# Designing a minibinder against a DUF1883 protein from Alkalicoccus

The target is a DUF1883 domain-containing protein from Alkalicoccus, and the sequence used here may represent one domain of it.

Target sequence: MAQKQLYRYLREGDTLEVDADDEVQVYLMDLTNFRKYQSSQSFFRYGGKITRSPSRIKVPKTGPWYIVVNSSEHRKKPVHYTISFI

The binder is a 66-residue miniprotein with two helices and three strands.

Starting sequence: MTIKEIFEEIAGKYRIIVVEYEDKDGEKQIAEANMKKDEDAEEVYQEFKKYIDPESIKKYKVYGLN

Predicted starting complex, target first:
Amino acid sequence: MAQKQLYRYLREGDTLEVDADDEVQVYLMDLTNFRKYQSSQSFFRYGGKITRSPSRIKVPKTGPWYIVVNSSEHRKKPVHYTISFI
Amino acid sequence: MTIKEIFEEIAGKYRIIVVEYEDKDGEKQIAEANMKKDEDAEEVYQEFKKYIDPESIKKYKVYGLN
């Protein structure tokens, strides 16, 4: 499982559009929940497994966000994906 | 069964609830709550409500063993 992390200031109503050639998990976490995630506490995250392309994740609140992308590596190549902010 | 009752039932058993909910624009979204095994279900539910309106949830699935 490969992971990438992005840190981005987003506004309520912004949309992450995810396009991938295979399954990926895309999560959106505020600072509070990202810290809980890192310290093995209970946490909440928007998003999940992306099984259709394109898929859209709505940003629910203005502020700083962590975007975490998990992709499979047990196939012949890493999954190719794009995340567009619209 | 309500989402509150689900949190109570899975306390100590499952770590993850995946939900499908309707956002403010009526569009389908997904999210998940990850729970530490020994946490109080009511407290976790009250935190959950800060992020998703329970009445907007259309489907859910639970999984993971503690």

The site centres on the target strand from Phe43 to Tyr46, flanked by Ser42 and Gly47. The binder's second strand pairs with this stretch through backbone hydrogen bonds, while its second helix lies against target Phe44 and Tyr46. Nearby, binder Asp23, Asp25 and Glu27 form salt bridges with target Lys58.

Every structure and binding outcome described here is computed, not measured. Each mutant is made from the running best, initially the starting design, and compared with it.

## E32N and K36Q

Together, E32N and K36Q are predicted to leave binding about the same. On the binder's second strand, Asn32 gives up the salt bridge to target Arg45 but hydrogen bonds to both Arg45 and Tyr27. In the following loop, Gln36 keeps the backbone hydrogen bond to target Ser42 and adds packing against Ser40, Gln41 and Ser42. Gains may offset losses, and neither swap is kept.

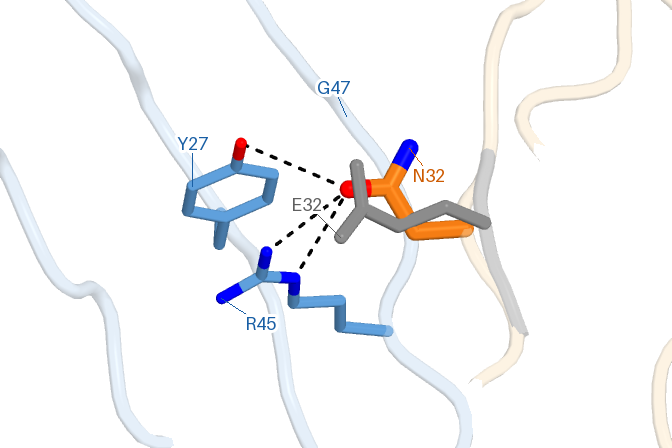
E32N beside target Tyr27, Arg45 and Gly47, with the old side chain gray, the new one orange and target residues blue. Only one of the repeated predictions is pictured each time, with dashes for its possible hydrogen bonds; the text counts only contacts that most of the models share.

## N34V and Y51Q

The mutant carrying N34V and Y51Q is predicted to impair binding. Binder Val34 preserves the strand's contacts with target Phe43. On the second helix, however, Tyr51 hydrogen bonds to target Asn33 and touches Phe44 and Tyr46, whereas Gln51 retains only Phe44. The binder also shifts. The lost helix contacts are a plausible cause, though neither swap is tested alone.

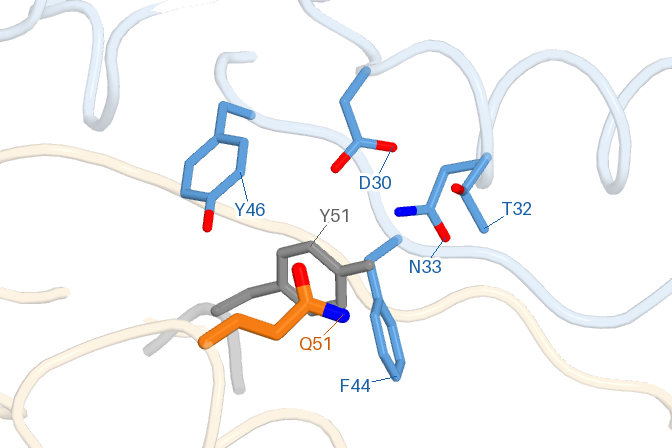
Y51Q near target Asn33, Phe44 and Tyr46.

## Q29V, N34Y, K36R and Y51F

Combining Q29V, N34Y, K36R and Y51F is predicted to impair binding severely. The binder cannot be placed reliably, so its new contacts are unknown. Val29 lacks the amide with which Gln29 bonds to the backbone of target Lys58, and binder Phe51 lacks a hydroxyl to offer target Asn33. Either loss could contribute.

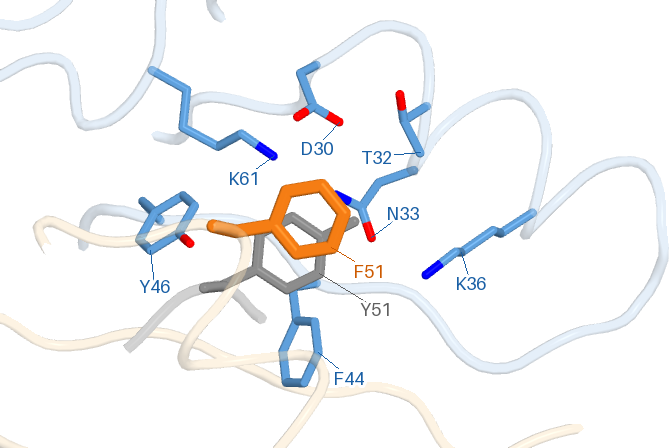
Y51F with target residues including Asn33, Phe44 and Tyr46.

## E32V, A33I, N34Q and M35L

The consecutive swaps E32V, A33I, N34Q and M35L are predicted to impair binding greatly. They rewrite much of the binder's pairing strand, and no dependable complex emerges. Valine cannot reproduce the polar side-chain contacts of Glu32 with target Tyr27 and Arg45, but the other swaps may matter as much.

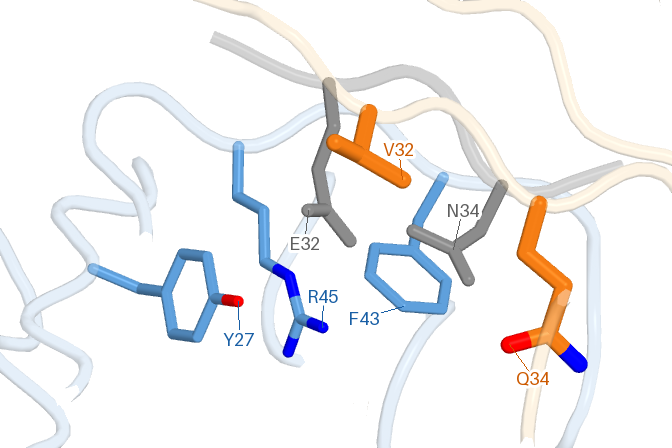
E32V and N34Q laid onto the earlier design's pose, beside target Tyr27, Phe43 and Arg45.

## I3E, M35K, E39P and Y60R

With I3E, M35K, E39P and Y60R, predicted binding falls sharply. Pro39 removes a hydrogen bond from the binder's loop to target Ser42, which Lys35, like Met35, only grazes. Binder positions 3 and 60, in the first helix and third strand, have no lasting target contact before or after. These small local changes hardly explain so large a loss, and an effect on the binder's fold is possible.

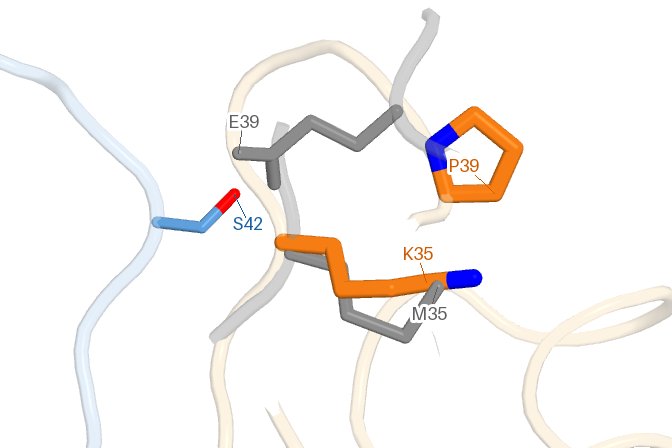
E39P and M35K near target Ser42.

## Q29W, E32Y, K36Y and Y51V

Introducing Q29W, E32Y, K36Y and Y51V is predicted to impair binding heavily. The binder's position becomes uncertain. Three of its polar residues turn into bulky aromatics where the running best meets target Lys58, Arg45 and Ser42, while Val51 has neither the reach nor the hydroxyl of tyrosine. Both crowding and lost hydrogen bonds may be involved.

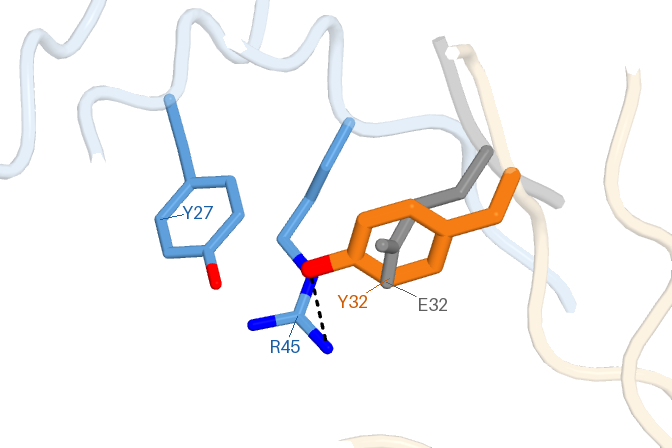
E32Y beside target Tyr27 and Arg45.

## M35K and E39I

The pair M35K and E39I is predicted to make little difference to binding. Binder Ile39 trades a hydrogen bond to target Ser42 for packing against Ser42 and Phe44, and binder Lys35 stays at the margin. This suggests that M35K alone does not explain the earlier loss in its company. The starting design remains the running best.

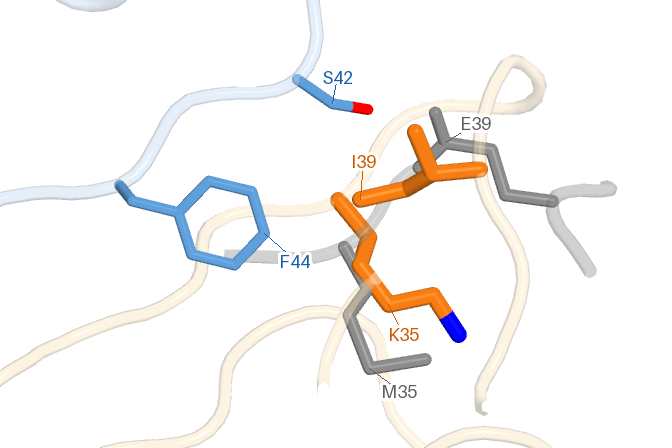
E39I and M35K near target Ser42 and Phe44, with the old binder laid onto the new pose.

## I30T, M35F, E39Q and Y51R

Together, I30T, M35F, E39Q and Y51R are predicted to improve binding. Binder Arg51 replaces tyrosine's hydrogen bond to target Asn33 with a salt bridge to target Asp30, while its long side chain still lies against Phe44 and Tyr46. On the pairing strand, Thr30 keeps the backbone bond to target Gly47 and exchanges isoleucine's packing for another hydrogen bond there, a natural match for an exposed glycine backbone.

Binder Gln39 both bonds to and rests against target Ser42, which binder Phe35 scarcely reaches. The new polar contacts are a likely source of the gain, although no swap is isolated. All four are carried forward in the new running best.

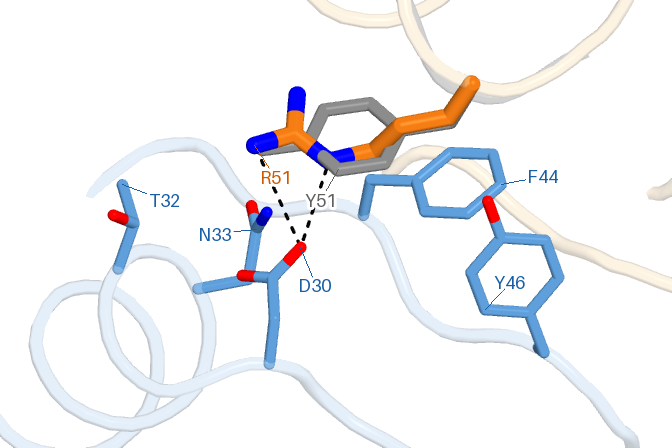
Y51R near target Asp30, Asn33, Phe44 and Tyr46.

## V19F and K50E

Adding V19F and K50E is predicted to impair binding. Phe19 newly reaches target Phe44 from the binder's first strand, while helix position 50 makes no stable contact in either form. Elsewhere, binder Glu27 loses its salt bridge to target Lys58, and binder Lys36 loses its backbone bond to target Ser42. The extra packing apparently fails to compensate.

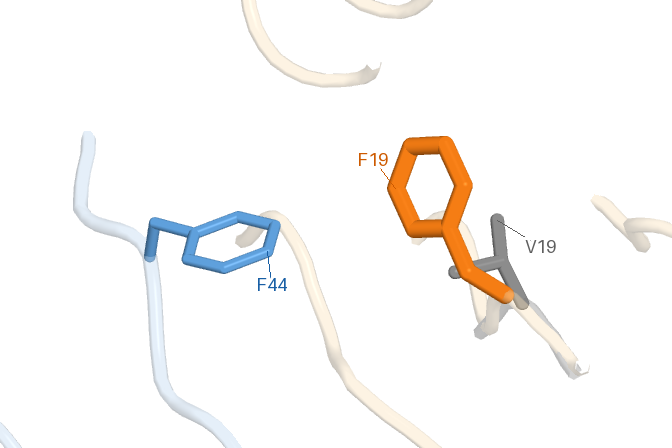
V19F beside target Phe44.

## I16R and A33L

After I16R and A33L, predicted binding is essentially unchanged. Binder Ala33 only brushes target Phe43, whereas Leu33 presses against Phe44. The binder shifts and gains contacts through its first helix, but loses the Glu27 salt bridge and the side-chain bond from Thr30 to target Gly47. Arg16, on the binder's first strand, finds no steady partner. Neither swap is kept.

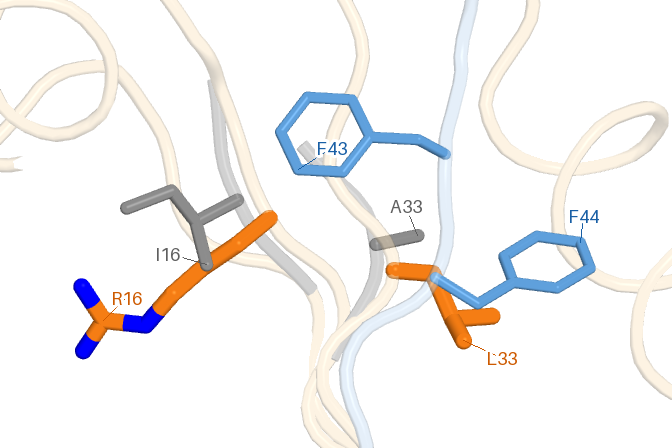
A33L and I16R, with target Phe43 and Phe44.

## E8D and A33L

Pairing E8D with A33L is predicted to impair binding. Binder Leu33 again meets target Phe44, the complex rearranges, and the same Glu27 and Thr30 contacts disappear. Position 8 on the binder's first helix makes no lasting target contact, so the contacts do not readily explain why this mutant fares worse than the previous one.

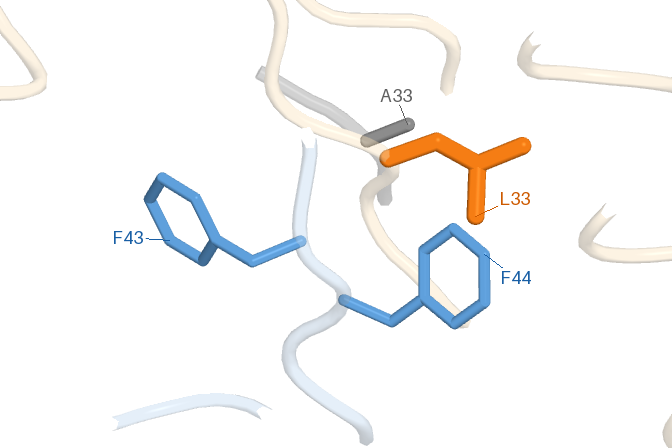
A33L beside target Phe43 and Phe44.

## A31H, N34W, F35A and V44L

The swaps A31H, N34W, F35A and V44L are predicted to impair binding drastically. No trustworthy bound arrangement results. In the running best, the small Ala31 fits against target Phe44 and Tyr46, and binder Asn34 lies on target Phe43. Histidine and tryptophan may crowd the paired strands, though the two swaps near target Ser42 cannot be excluded.

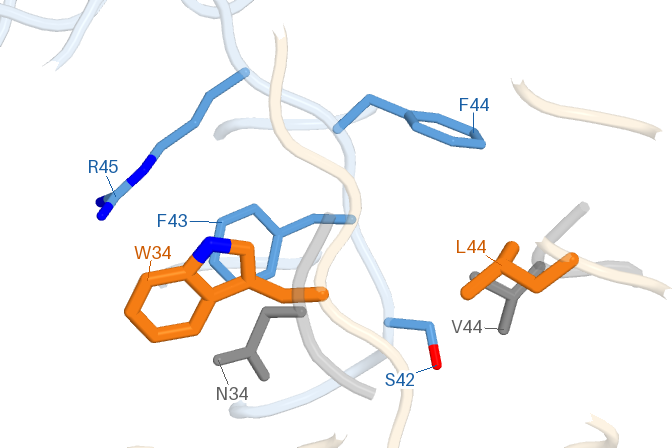
N34W and V44L with target Ser42, Phe43, Phe44 and Arg45.

## T30L, A31E, N34F and R51L

A mutant with T30L, A31E, N34F and R51L is predicted to impair binding severely. Its placement is unresolved, but the leucines can supply neither the side-chain hydrogen bond to target Gly47 nor the salt bridge to target Asp30. Binder Glu31 would also put a charge against an aromatic surface, which is usually costly.

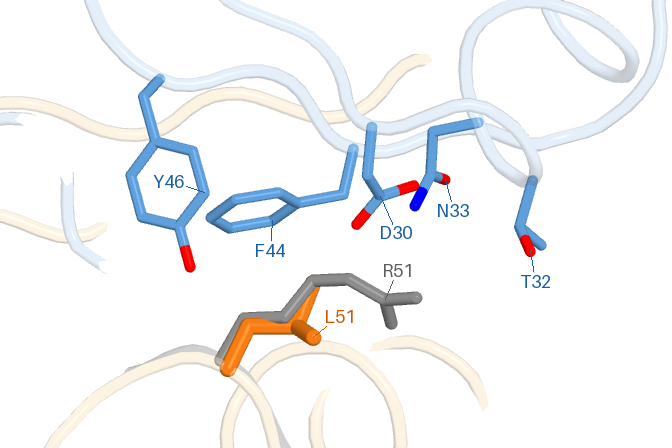
R51L laid onto the earlier design's pose, near target Asp30, Phe44 and Tyr46.

## D25G, Q29I, K36V and I52Y

Making D25G, Q29I, K36V and I52Y brings a large loss in predicted binding. The model settles on no convincing complex. The first two swaps remove a carboxylate and an amide that both hold target Lys58, while binder Tyr52 enlarges a loop residue resting on target Phe44 and Tyr46. A weaker grip on Lys58 is one possible cause.

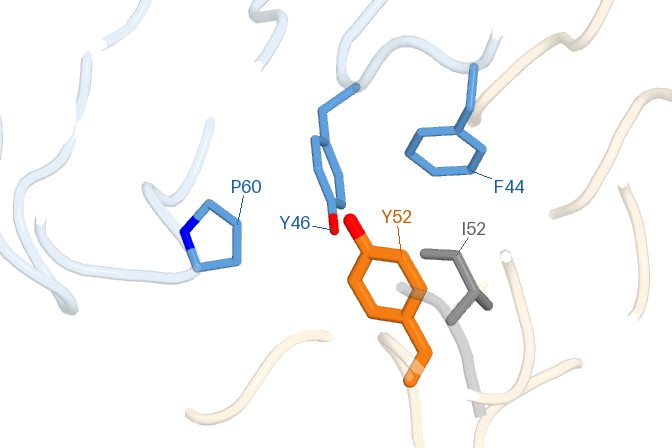
I52Y laid onto the earlier design's pose, with target Phe44, Tyr46 and Pro60.

## E27V, Q29E, E32D and N34S

Together, E27V, Q29E, E32D and N34S are predicted to impair binding greatly. All lie on the binder's pairing strand, and the resulting structure is too uncertain to assign contacts. Val27 cannot form a salt bridge with target Lys58, and the side chain of binder Glu29 cannot donate a hydrogen bond to the target backbone as glutamine can. The share of each swap is unknown.

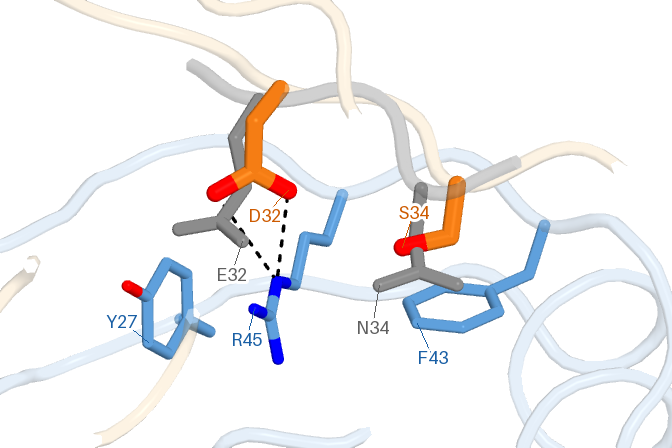
E32D and N34S near target Tyr27, Phe43 and Arg45.

## Y14D and A33L

Combining Y14D with A33L is predicted to impair binding sharply. Binder Leu33 once more touches target Phe44 in a shifted complex, and binder Glu27, Thr30 and Ala31 each lose a contact. Those losses recur in all three A33L mutants, so they probably follow from the leucine. The larger penalty here may reflect a role for Tyr14 within the binder, since this loop position has no steady target contact.

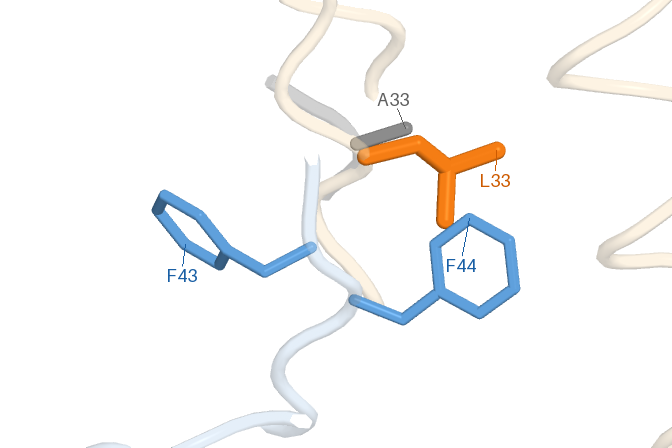
A33L with target Phe43 and Phe44.

## Q29R and N34M

The pair Q29R and N34M is predicted to impair binding heavily. These two strand swaps are enough to leave the binder without a reliable position. In the running best, Gln29 bonds to the backbone of target Arg56 and Lys58, and binder Asn34 pairs with target Phe43. The longer replacements may fit these places poorly.

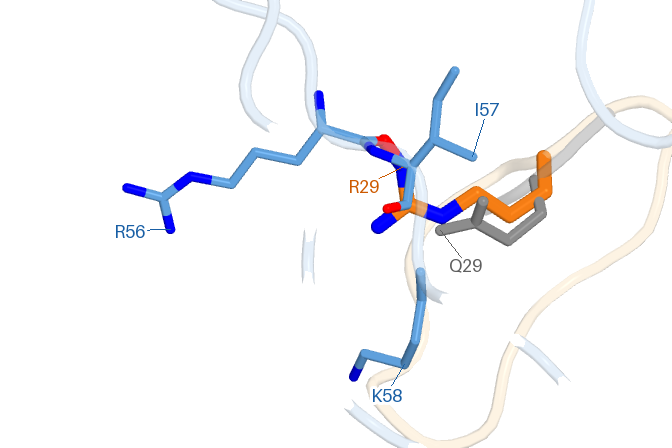
Q29R beside target Arg56, Ile57 and Lys58.

## E32D and E47L

The pair E32D and E47L is predicted to improve binding. The shorter binder Asp32 no longer packs against target Tyr27, yet keeps the hydrogen bond to it and the salt bridge to Arg45. On the second helix, Leu47 rests against target Lys36, which Glu47 only skims in the running best. Lysine's hydrocarbon stem can suit such a nonpolar partner. Binder Asn34 also gains a backbone bond to target Ser42.

Either swap could supply the gain, and both enter the running best. The result also suggests that E32D alone does not account for the loss in the earlier mutant containing it.

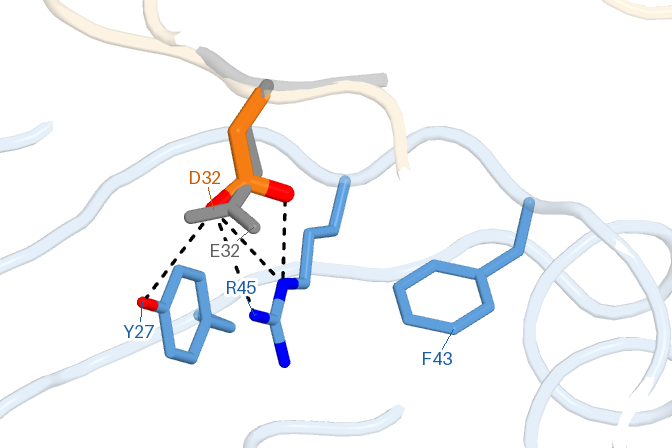
E32D beside target Tyr27, Phe43 and Arg45.

## K24R and F35Q

Adding K24R and F35Q is predicted to impair binding. In the binder's loop, Arg24 preserves the salt bridge to target Glu12, while binder position 35 remains marginal at target Ser42. Binder Asp32 loses its hydrogen bond to target Tyr27, but other contacts appear, so the cause is unclear. Neither swap is kept.

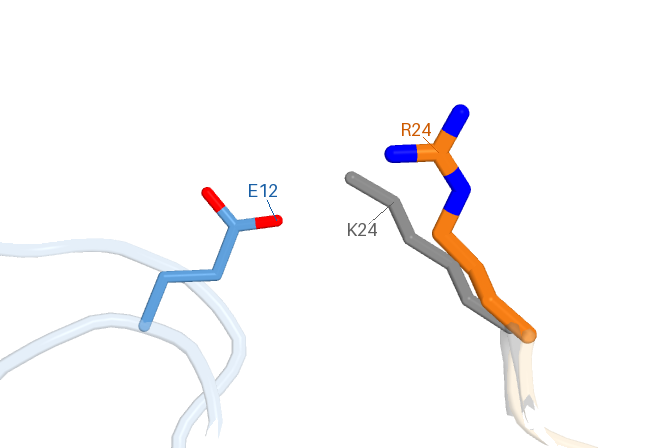
K24R beside target Glu12.

## The resulting design

The overall best carries I30T, E32D, M35F, E39Q, E47L and Y51R. It is predicted to bind better than the starting design, with a confidently modelled interface.

Final sequence: MTIKEIFEEIAGKYRIIVVEYEDKDGEKQTADANFKKDQDAEEVYQLFKKRIDPESIKKYKVYGLN

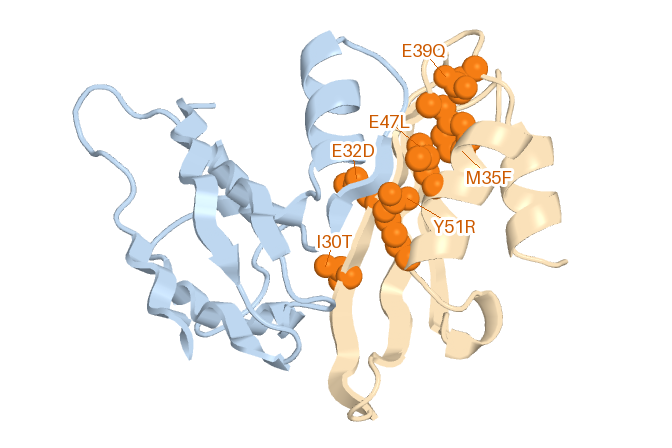
The whole final complex, with the target pale blue, the binder pale orange and side chains that differ from the start as orange spheres.

## What this target wants from a binder

The predictions favor a strand whose positions 30, 32 and 34 pair with the backbone of target Gly47, Arg45 and Phe43. Threonine at 30 adds a hydrogen bond, and a polar residue at 32, aspartate in the best design, serves target Tyr27 and Arg45. Acidic side chains at binder positions 23, 25 and 27 join Gln29 in holding target Lys58, while a basic one at 24 meets target Glu12.

Binder Ala31, Phe48 and Ile52 give target Phe44 a nonpolar cover. Binder position 51 appears to need a long side chain that can lie on target Phe44 and Tyr46 and still make a polar contact, as arginine does with target Asp30. At the edges, the favored design sets Leu47 against target Lys36 and its own Gln39 against target Ser42.

The predictions disfavor replacing binder Gln29 or Asn34, putting bulk or charge at 31, or making 51 short or purely nonpolar. Leucine at 33 accompanies a shifted interface and brings no predicted gain. Because every mutant combines swaps, these preferences are inferences, but together they favor preserving the strand pairing and refining the side chains around it.